User: How does this 79-residue minibinder sit on its target, a polymerase/histidinol phosphatase N-terminal domain-containing protein from Gammaproteobacteria?

Target: MKSTDNAQISSNSYNSIRVDFHSHTKCSDGHLTPAELIDRASNYQIEQFAITDHDTVAGVTIAEQHIRDNNLKIRLISGIEISSLWQNFEIHIVGLNMDVQHPALTSLIASQQQAREERAHLMAEKLTKAGFENCYEDAKTLAQDGTITRAHFARVLHNRGVVSTLQKAFDKYIGKGQRAYVKPLWCSIEHAIEVINASGGYSVIAHPMKYGLSTKWLRRLIVDFNDAGGDAMEVVSAQMNPQQKLLSIELCQQYGLQASVGSDFHYPNRWSDLGKNLSVPDNLSVIWQHWNKNQ

Starting binder: MSKFANIDDDLFQALAMEAADKLGKKLGIPEINADFAEKNVGVLRQVFEHIAENGDSAVEELMDAIQYAIDEGIVNPYD

Folding the sequences together gives this model.
Amino acid sequence: MKSTDNAQISSNSYNSIRVDFHSHTKCSDGHLTPAELIDRASNYQIEQFAITDHDTVAGVTIAEQHIRDNNLKIRLISGIEISSLWQNFEIHIVGLNMDVQHPALTSLIASQQQAREERAHLMAEKLTKAGFENCYEDAKTLAQDGTITRAHFARVLHNRGVVSTLQKAFDKYIGKGQRAYVKPLWCSIEHAIEVINASGGYSVIAHPMKYGLSTKWLRRLIVDFNDAGGDAMEVVSAQMNPQQKLLSIELCQQYGLQASVGSDFHYPNRWSDLGKNLSVPDNLSVIWQHWNKNQ
Amino acid sequence: MSKFANIDDDLFQALAMEAADKLGKKLGIPEINADFAEKNVGVLRQVFEHIAENGDSAVEELMDAIQYAIDEGIVNPYD
């Protein structure tokens, strides 16, 4: 529970700051380098910005150096998007304003990479028991220097003529509930929150409307997230329709979470961009108060 | 929102790779292939989320999304 003087201090002054706290670079699955992304954000006059690449903070350090080298006026807030598990759903937890060198955070990042490799070996073992040997080596060849995913195993089965489409590989063998399925080995949401908190940061449920959860399940996620010491949820994204935005705002208020916002930018396009349409209602407490309150 | 919203990440990657291979074969452009789709999967997901309709096949909607992304200069199969 955050202490507020709600009757006389609203989030209006913080809401006038142009912000975007969810974006991706080539360090994960975005199109722009960290330097290109921070230049674009600066050119759009974004005042406070976060790079939240999947399970890495590598882009933060690069962007910080670029800001210094070019005397840019934008304030970079450290960020990450952590892949996590809750009730067998994959949930992304954004961390903001962390010490990116904190040992708990660097250890979590390393363990997430190890978890992806371990999952690939376990899937190959299950495929061997199903009669398909050497699937790990074949999937690794298809992935080259990238991370082995279920898509590579689907391609292996398709290349062998076992299935006529990649979708059928999921339907019959490697999809949830099938005999070669291995659940993701990512950290729990509780552990992600613990690590973000230990690093001095603030945790955010990313894009809550994108998980395909019913409202009942989404409320359960929010309760468990809050009980674990979570701070905020994203209430505005480029792809929310008006009904989804209203629901996000309602849930944020009902459960006493702070609001965050982010474009989830991956590339320049005509229908969305950094910092666009990310305003929140004046009556919501916003996550960026924590690094602006003493200014 | 199309009926193809909420495809899980690994399945989306597989469908994008299949769509790229099919599109590349259709157009006679071998650089449009599974590796190209994999390298661009995050971008292609956002394009797909924007333009996909409620057609019968996610692969065909992805072929349209890949063609759109190439035509708009969002992605380049020759990079």
């Amino acid at each position: 529970m955050k202490s507020t003087d709600n009757a006389q201090i609203s989030s209006n002054s913080y809401n006038s700051i142009r912000v975007d706290f969810h974006s991706h670079t080539k360090c994960s699955d975005g199109h722009l380098t960290p330097a290109e992304l921070i230049d674009r954000a600066s050119n759009y006059q974004i005042e406070q910005f976060a790079i939240t690449d999947h399970d890495t903070v590598a882009g933060v350090t690069i962007a910080e150096q670029h800001i210094r080298d070019n005397n840019l006026k934008i304030r970079l807030i450290s960020g990450i998007e952590i892949s996590s598990l809750w009730q067998n759903f994959e949930i992304h937890i954004v961390g903001l304003n962390m010490d990116v060198q904190h040992p708990a955070l660097t250890s979590l990042i390393a363990s997430q990479q190890q978890a992806r490799e371990e999952r690939a070996h376990l899937m190959a073992e299950k495929l061997t028991k199903a009669g398909f040997e050497n699937c790990y080596e074949d999937a690794k060849t298809l992935a080259q220097d990238g991370t082995i995913t279920r898509a590579h195993f689907a391609r292996v089965l398709h290349n062998r003529g076992v299935v006529s489409t990649l979708q059928k590989a999921f339907d019959k063998y490697i999809g949830k509930g099938q005999r070669a399925y291995v659940k993701p080995l990512w950290c729990s949401i509780e552990h992600a929150i613990e690590v973000i908190n230990a690093s001095g940061g603030y945790s955010v449920i990313a894009h809550p409307m994108k998980y395909g959860l019913s409202t009942k399940w989404l409320r359960r996620l929010i309760v468990d997230f809050n009980d674990a010491g979570g701070d905020a949820m994203e209430v505005v994204s480029a792809q929310m329709n008006p009904q989804q935005k209203l629901l996000s705002i309602e849930l944020c208020q009902q459960y006493g979470l702070q609001a965050s916002v982010g474009s989830d930018f991956h590339y320049p396009n005509r229908w969305s961009d950094l910092g666009k349409n990310l305003s929140v209602p004046d009556n919501l407490s916003v996550i960026w108060q924590h690094w602006n309150k003493n200014q | 929102m199309s009926k193809f919203a909420n495809i899980d990440d690994d399945l989306f990657q597989a469908l994008a790779m299949e769509a790229a291979d099919k599109l590349g074969k259709k157009l006679g452009i071998p650089e449009i292939n599974a590796d190209f789709a994999e390298k661009n999967v995050g971008v292609l997901r956002q394009v797909f989320e924007h333009i996909a309709e409620n057609g019968d096949s996610a692969v065909e909607e992805l072929m349209d999304a890949i063609q759109y992304a190439i035509d708009e200069g969002i992605v380049n199969p020759y990079d």

Model: Its placement is uncertain, so no contacts can be assigned. All structures and binding changes here are computational predictions, not measurements.

User: Weaker or stronger: the binder with p.Asp21Asn in helix 1 and p.Glu38Arg in helix 2?

Model: Weaker, by prediction. The replacements make the binder less negative, but there is no reliable pose to explain the loss.

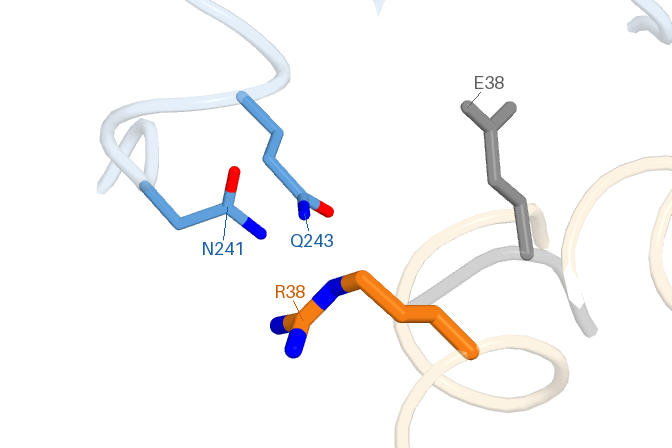
Replacement p.Glu38Arg, with the old binder overlaid on the new pose: old side chain gray, new orange, and target Asn241 and Gln243 blue. These views use one predicted model apiece and draw its polar contacts as dashes; a bond that most other predictions lack is treated as absent in the text.

User: Is p.His50Tyr, in helix 2, a help, a hindrance, or neither?

Model: A predicted hindrance. Placement stays uncertain, so the larger ring's cost is unexplained.

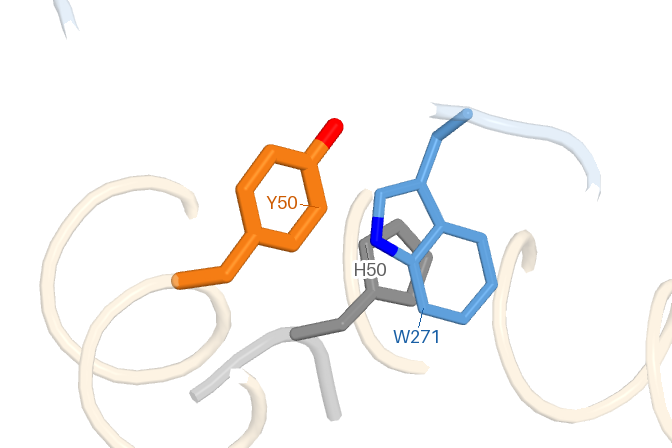
Replacement p.His50Tyr beside target Trp271.

User: Could p.Asp10Glu in helix 1, with p.Tyr68Glu in helix 3, weaken the interaction?

Model: Yes, it likely does. One acid lengthens and another replaces an aromatic ring, but neither can be singled out, and the pose remains unresolved.

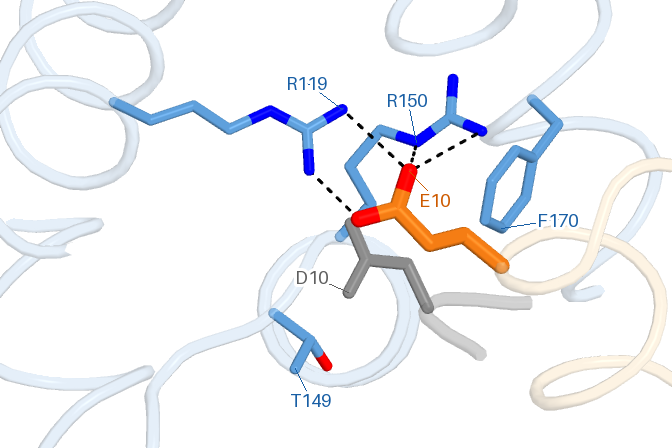
Replacement p.Asp10Glu with target Arg119, Thr149, Arg150 and Phe170.

User: Weaker or stronger with the loop replacement p.Asp8Glu?

Model: Weaker, as modelled. The charge is kept and the reach extended, but no trustworthy contacts show why that matters.

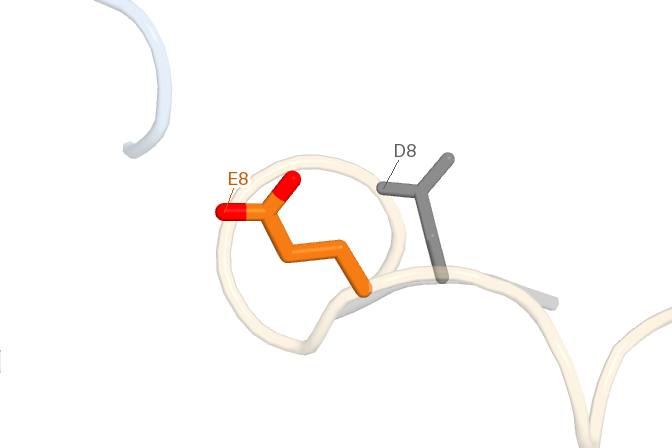
Replacement p.Asp8Glu, with the old binder overlaid on the new pose and no target residue nearby.

User: What is your verdict on p.Glu72Asp, in helix 3?

Model: A computed hindrance, again with no dependable pose to explain it. The starting design remains the current lead.

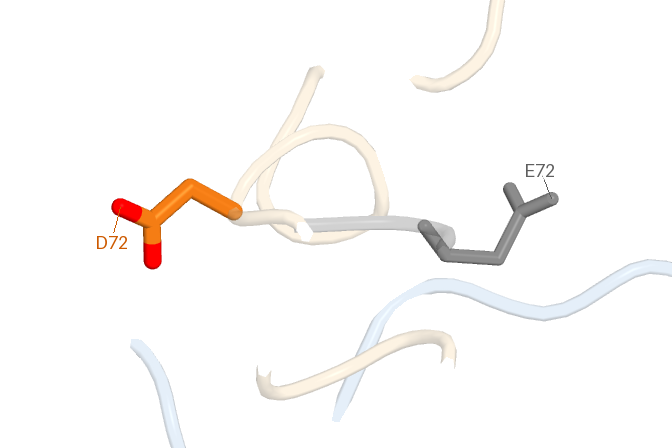
Replacement p.Glu72Asp, with the old binder overlaid on the new pose and no target residue in range.

User: Could p.Ile51Thr, in helix 2, weaken the interaction?

Model: Unlikely; it should strengthen it, and this design becomes the current lead. The binder now has a credible pose, although its smaller, more polar Thr51 makes no consistent target contact, so contacts do not explain the gain.

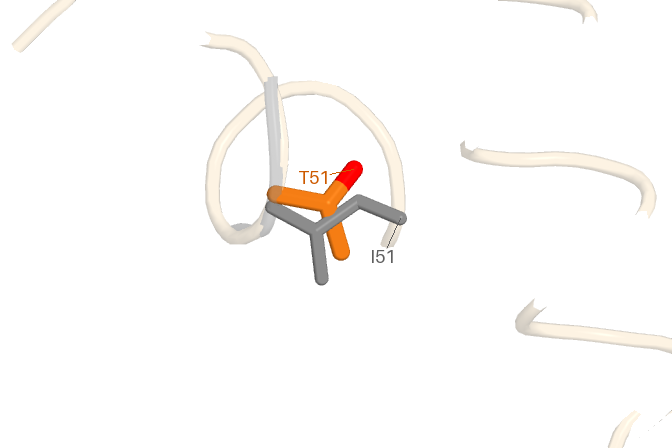
Replacement p.Ile51Thr, with no target residue close enough to draw.

User: Binder loop residue Asn6 only grazes target Lys210 and Gly212. Weaker or stronger with p.Asn6Tyr?

Model: Stronger, by prediction, and it is carried forward. Tyr6 lies against target Lys210, Tyr211 and Gly212. Its broad ring probably covers this loop better, outweighing a lost hydrogen bond between binder Gln46 and target His266.

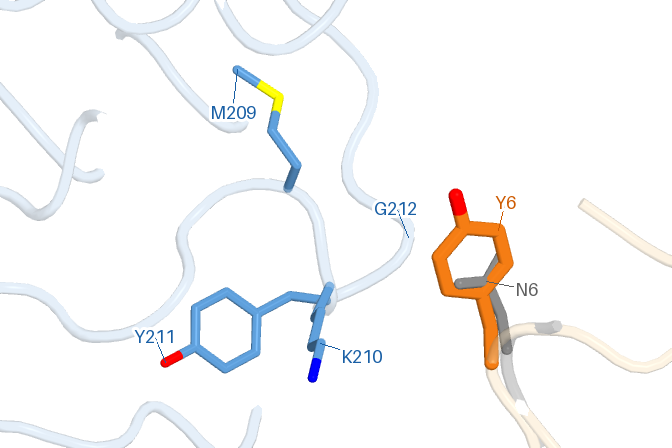
Replacement p.Asn6Tyr with target Met209, Lys210, Tyr211 and Gly212.

User: Binder loop residue Asp8 forms a salt bridge with target Arg150. Does p.Asp8Ala help, hinder, or neither?

Model: It is expected to hinder, so Asp8 stays. Alanine makes no lasting contact, and binder Asp10, Leu11 and Gln13 lose their packing against target Phe170, Gln167 and Thr149, respectively. The bridge may steady the start of helix 1.

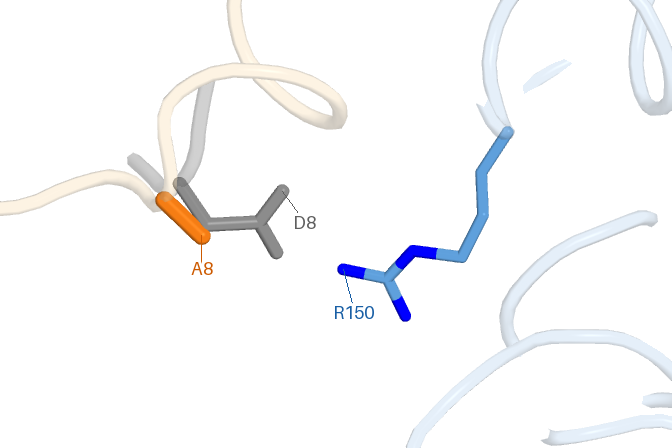
Replacement p.Asp8Ala beside target Arg150.

User: Binder Glu38, in helix 2, rests against target His152 and hydrogen-bonds to it. Could p.Glu38Asp weaken the interaction?

Model: Unlikely; it should strengthen it, and it joins the current lead. Asp38 keeps the hydrogen bond without the packing, while binder Met17 gains contact with target Ala151. The shorter acid may let helix 1 settle closer.

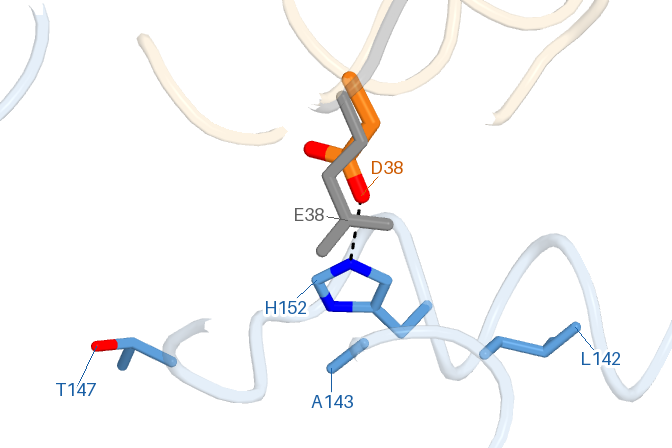
Replacement p.Glu38Asp with target Leu142, Ala143, Thr147 and His152.

User: In helix 1, binder Ala14 nestles against target Ala151, Leu166 and Phe170. Binder Glu18 touches target Thr165 and Leu166, hydrogen-bonding to the latter's backbone. Weaker or stronger with p.Ala14His and p.Glu18Asn?

Model: Far weaker, as modelled, and the pose becomes unreliable. Histidine may crowd a tight spot, and asparagine may fall short of the backbone, but this design cannot separate the two.

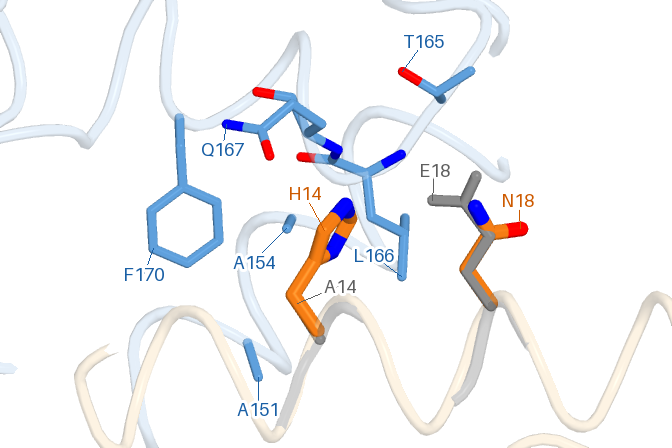
Replacements p.Ala14His and p.Glu18Asn overlaid on the earlier pose, near target Ala151, Thr165, Leu166 and Phe170.

User: What is your verdict on p.Ala14Tyr alone, at that same nonpolar patch?

Model: A large predicted hindrance, leaving no clear placement. Changing this position is enough to upset the interface, and both designs suggest room for a methyl group but not a ring.

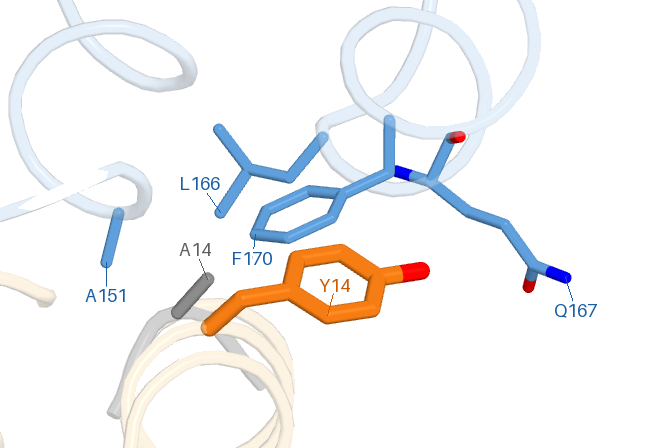
Replacement p.Ala14Tyr with target Ala151, Leu166, Gln167 and Phe170.

User: Binder Leu11, in helix 1, contacts target Gln167 and Phe170, while binder loop residue Ile74 meets target Tyr267. Could p.Leu11Glu with p.Ile74Leu weaken the interaction?

Model: Yes, it likely does. Glu11 hydrogen-bonds to Gln167 and still touches Phe170; Leu74 keeps Tyr267 and bonds through its backbone to target His31. Binder Gln46 regains its bond to target His266, but binder Tyr6 loses its packing against target Lys210. Placing a charge beside Phe170 may cost more than the new bonds repay, though neither replacement is isolated.

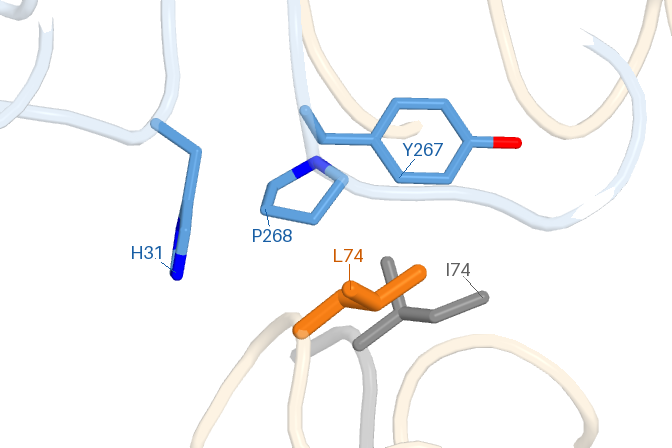
Replacement p.Ile74Leu with target His31, Tyr267 and Pro268.

User: Binder Glu18 bonds to the backbone of target Leu166, and binder Gly42, in helix 2, skims target Asp29 and His266. Weaker or stronger with p.Glu18Trp and p.Gly42Lys?

Model: Far weaker, by prediction, with no convincing pose. Added bulk at either site could obstruct the approach, and tryptophan lacks glutamate's hydrogen-bond acceptors. Either or both may be responsible.

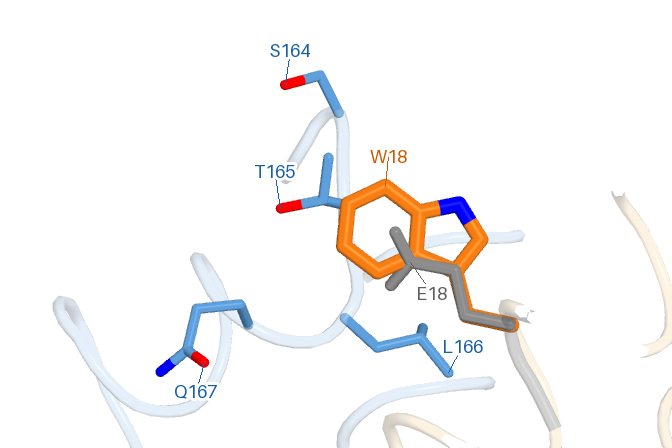
Replacement p.Glu18Trp overlaid on the earlier pose, with target Ser164, Thr165, Leu166 and Gln167.

User: Binder Met17, in helix 1, leans on target Ala151 and Arg155. Is p.Met17Glu a help, a hindrance, or neither?

Model: A large computed hindrance, so the current lead stands. Glu17 still lies along Arg155 and adds a salt bridge to it, but loses Ala151. Binder Tyr68 gains packing with target Arg270, and binder Ile74 a backbone bond to target His31, while binder Tyr6 loses target Lys210. Methionine's nonpolar fit seems worth more than the charge pair, perhaps because stripping water from an acid is costly.

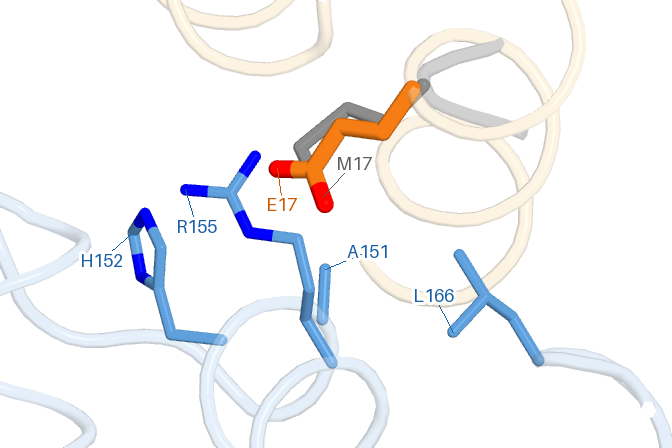
Replacement p.Met17Glu with target Ala151, His152, Arg155 and Leu166.

User: In helix 1, binder Asp9 sits near the like-charged target Glu90. Binder Asp10 forms salt bridges with target Arg119 and Arg150 and presses against Arg150 and Phe170. Could p.Asp9Ser with p.Asp10Glu weaken the interaction?

Model: Unlikely; the pair should strengthen it, and both are carried forward. Ser9 just brushes Glu90, probably easing repulsion. Glu10 keeps the old contacts, adding packing against target Thr149 and a hydrogen bond to the Arg150 backbone. Neither earns sole credit, especially as Glu10 also appears in the unfavorable design with p.Tyr68Glu.

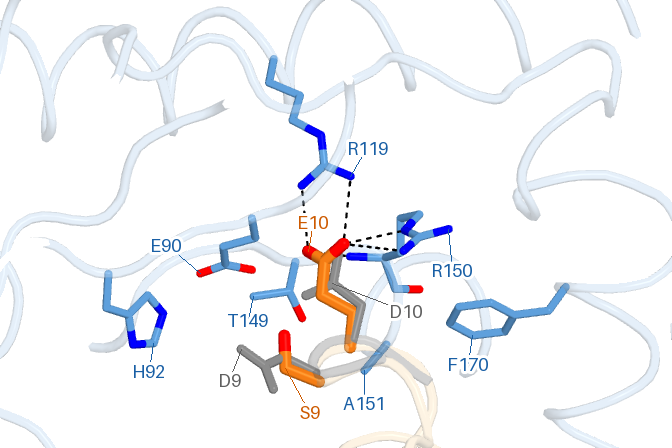
Replacements p.Asp9Ser and p.Asp10Glu with target Glu90, Arg119, Thr149, Arg150 and Phe170.

User: Binder Tyr6 covers target Lys210, Tyr211 and Gly212. Binder His50 hydrogen-bonds to target Tyr267 and rests on target Trp271. Weaker or stronger with p.Tyr6Asn and p.His50Asn?

Model: Neither; predicted binding is about the same, and the current lead stays. Asn6 scarcely reaches Lys210 and Gly212, while Asn50 keeps both of histidine's contacts. Given the earlier benefit of Tyr6, Asn50 may offset its removal, but no design isolates that.

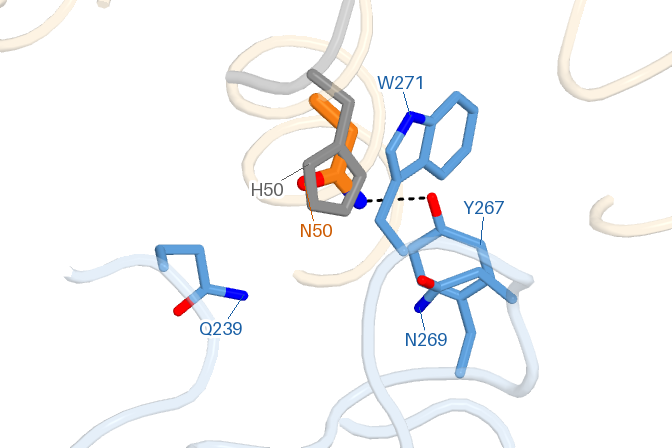
Replacement p.His50Asn with target Gln239, Tyr267, Asn269 and Trp271.

User: Which design is best overall, and what does this target want?

Model: The best carries p.Asn6Tyr, p.Asp9Ser, p.Asp10Glu, p.Glu38Asp and p.Ile51Thr. It is predicted to bind far better than the start, with a confidently modelled interface.

Final binder: MSKFAYIDSELFQALAMEAADKLGKKLGIPEINADFADKNVGVLRQVFEHTAENGDSAVEELMDAIQYAIDEGIVNPYD

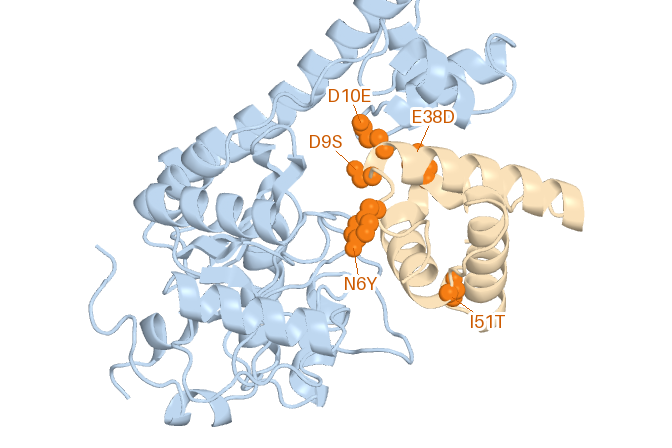
The whole final complex, target pale blue and binder pale orange, with side chains that differ from the start as orange spheres.

The predictions favor acids facing the target's arginines: binder Asp8 at Arg150, Glu10 at Arg119 and Arg150, and Asp35 at Arg155. Across target Ala151, Leu166 and Phe170, they favor a nonpolar helix face of binder Leu11, a small Ala14 and Met17. Binder Gln13 and Glu18 flank it with hydrogen bonds to target Thr149 and Leu166.

On helix 2, they favor the short binder Asp38 at target His152. Binder Val43, Gln46, Val47 and a hydrogen-bonding His50 gather around target Tyr267, joined by binder Ile74. In the final model, binder His50, Thr51 and Tyr68 lie against target Trp271. An aromatic binder Tyr6 suits the loop around target Lys210, whose charge pairs with binder Glu49.

The predictions argue against a ring at binder position 14, an acid at 17, tyrosine at 50, and replacing Asp8. Less certainly, because those replacements come in pairs, they discourage acids at 9, 11 and 68, and extra bulk at 18 or 42.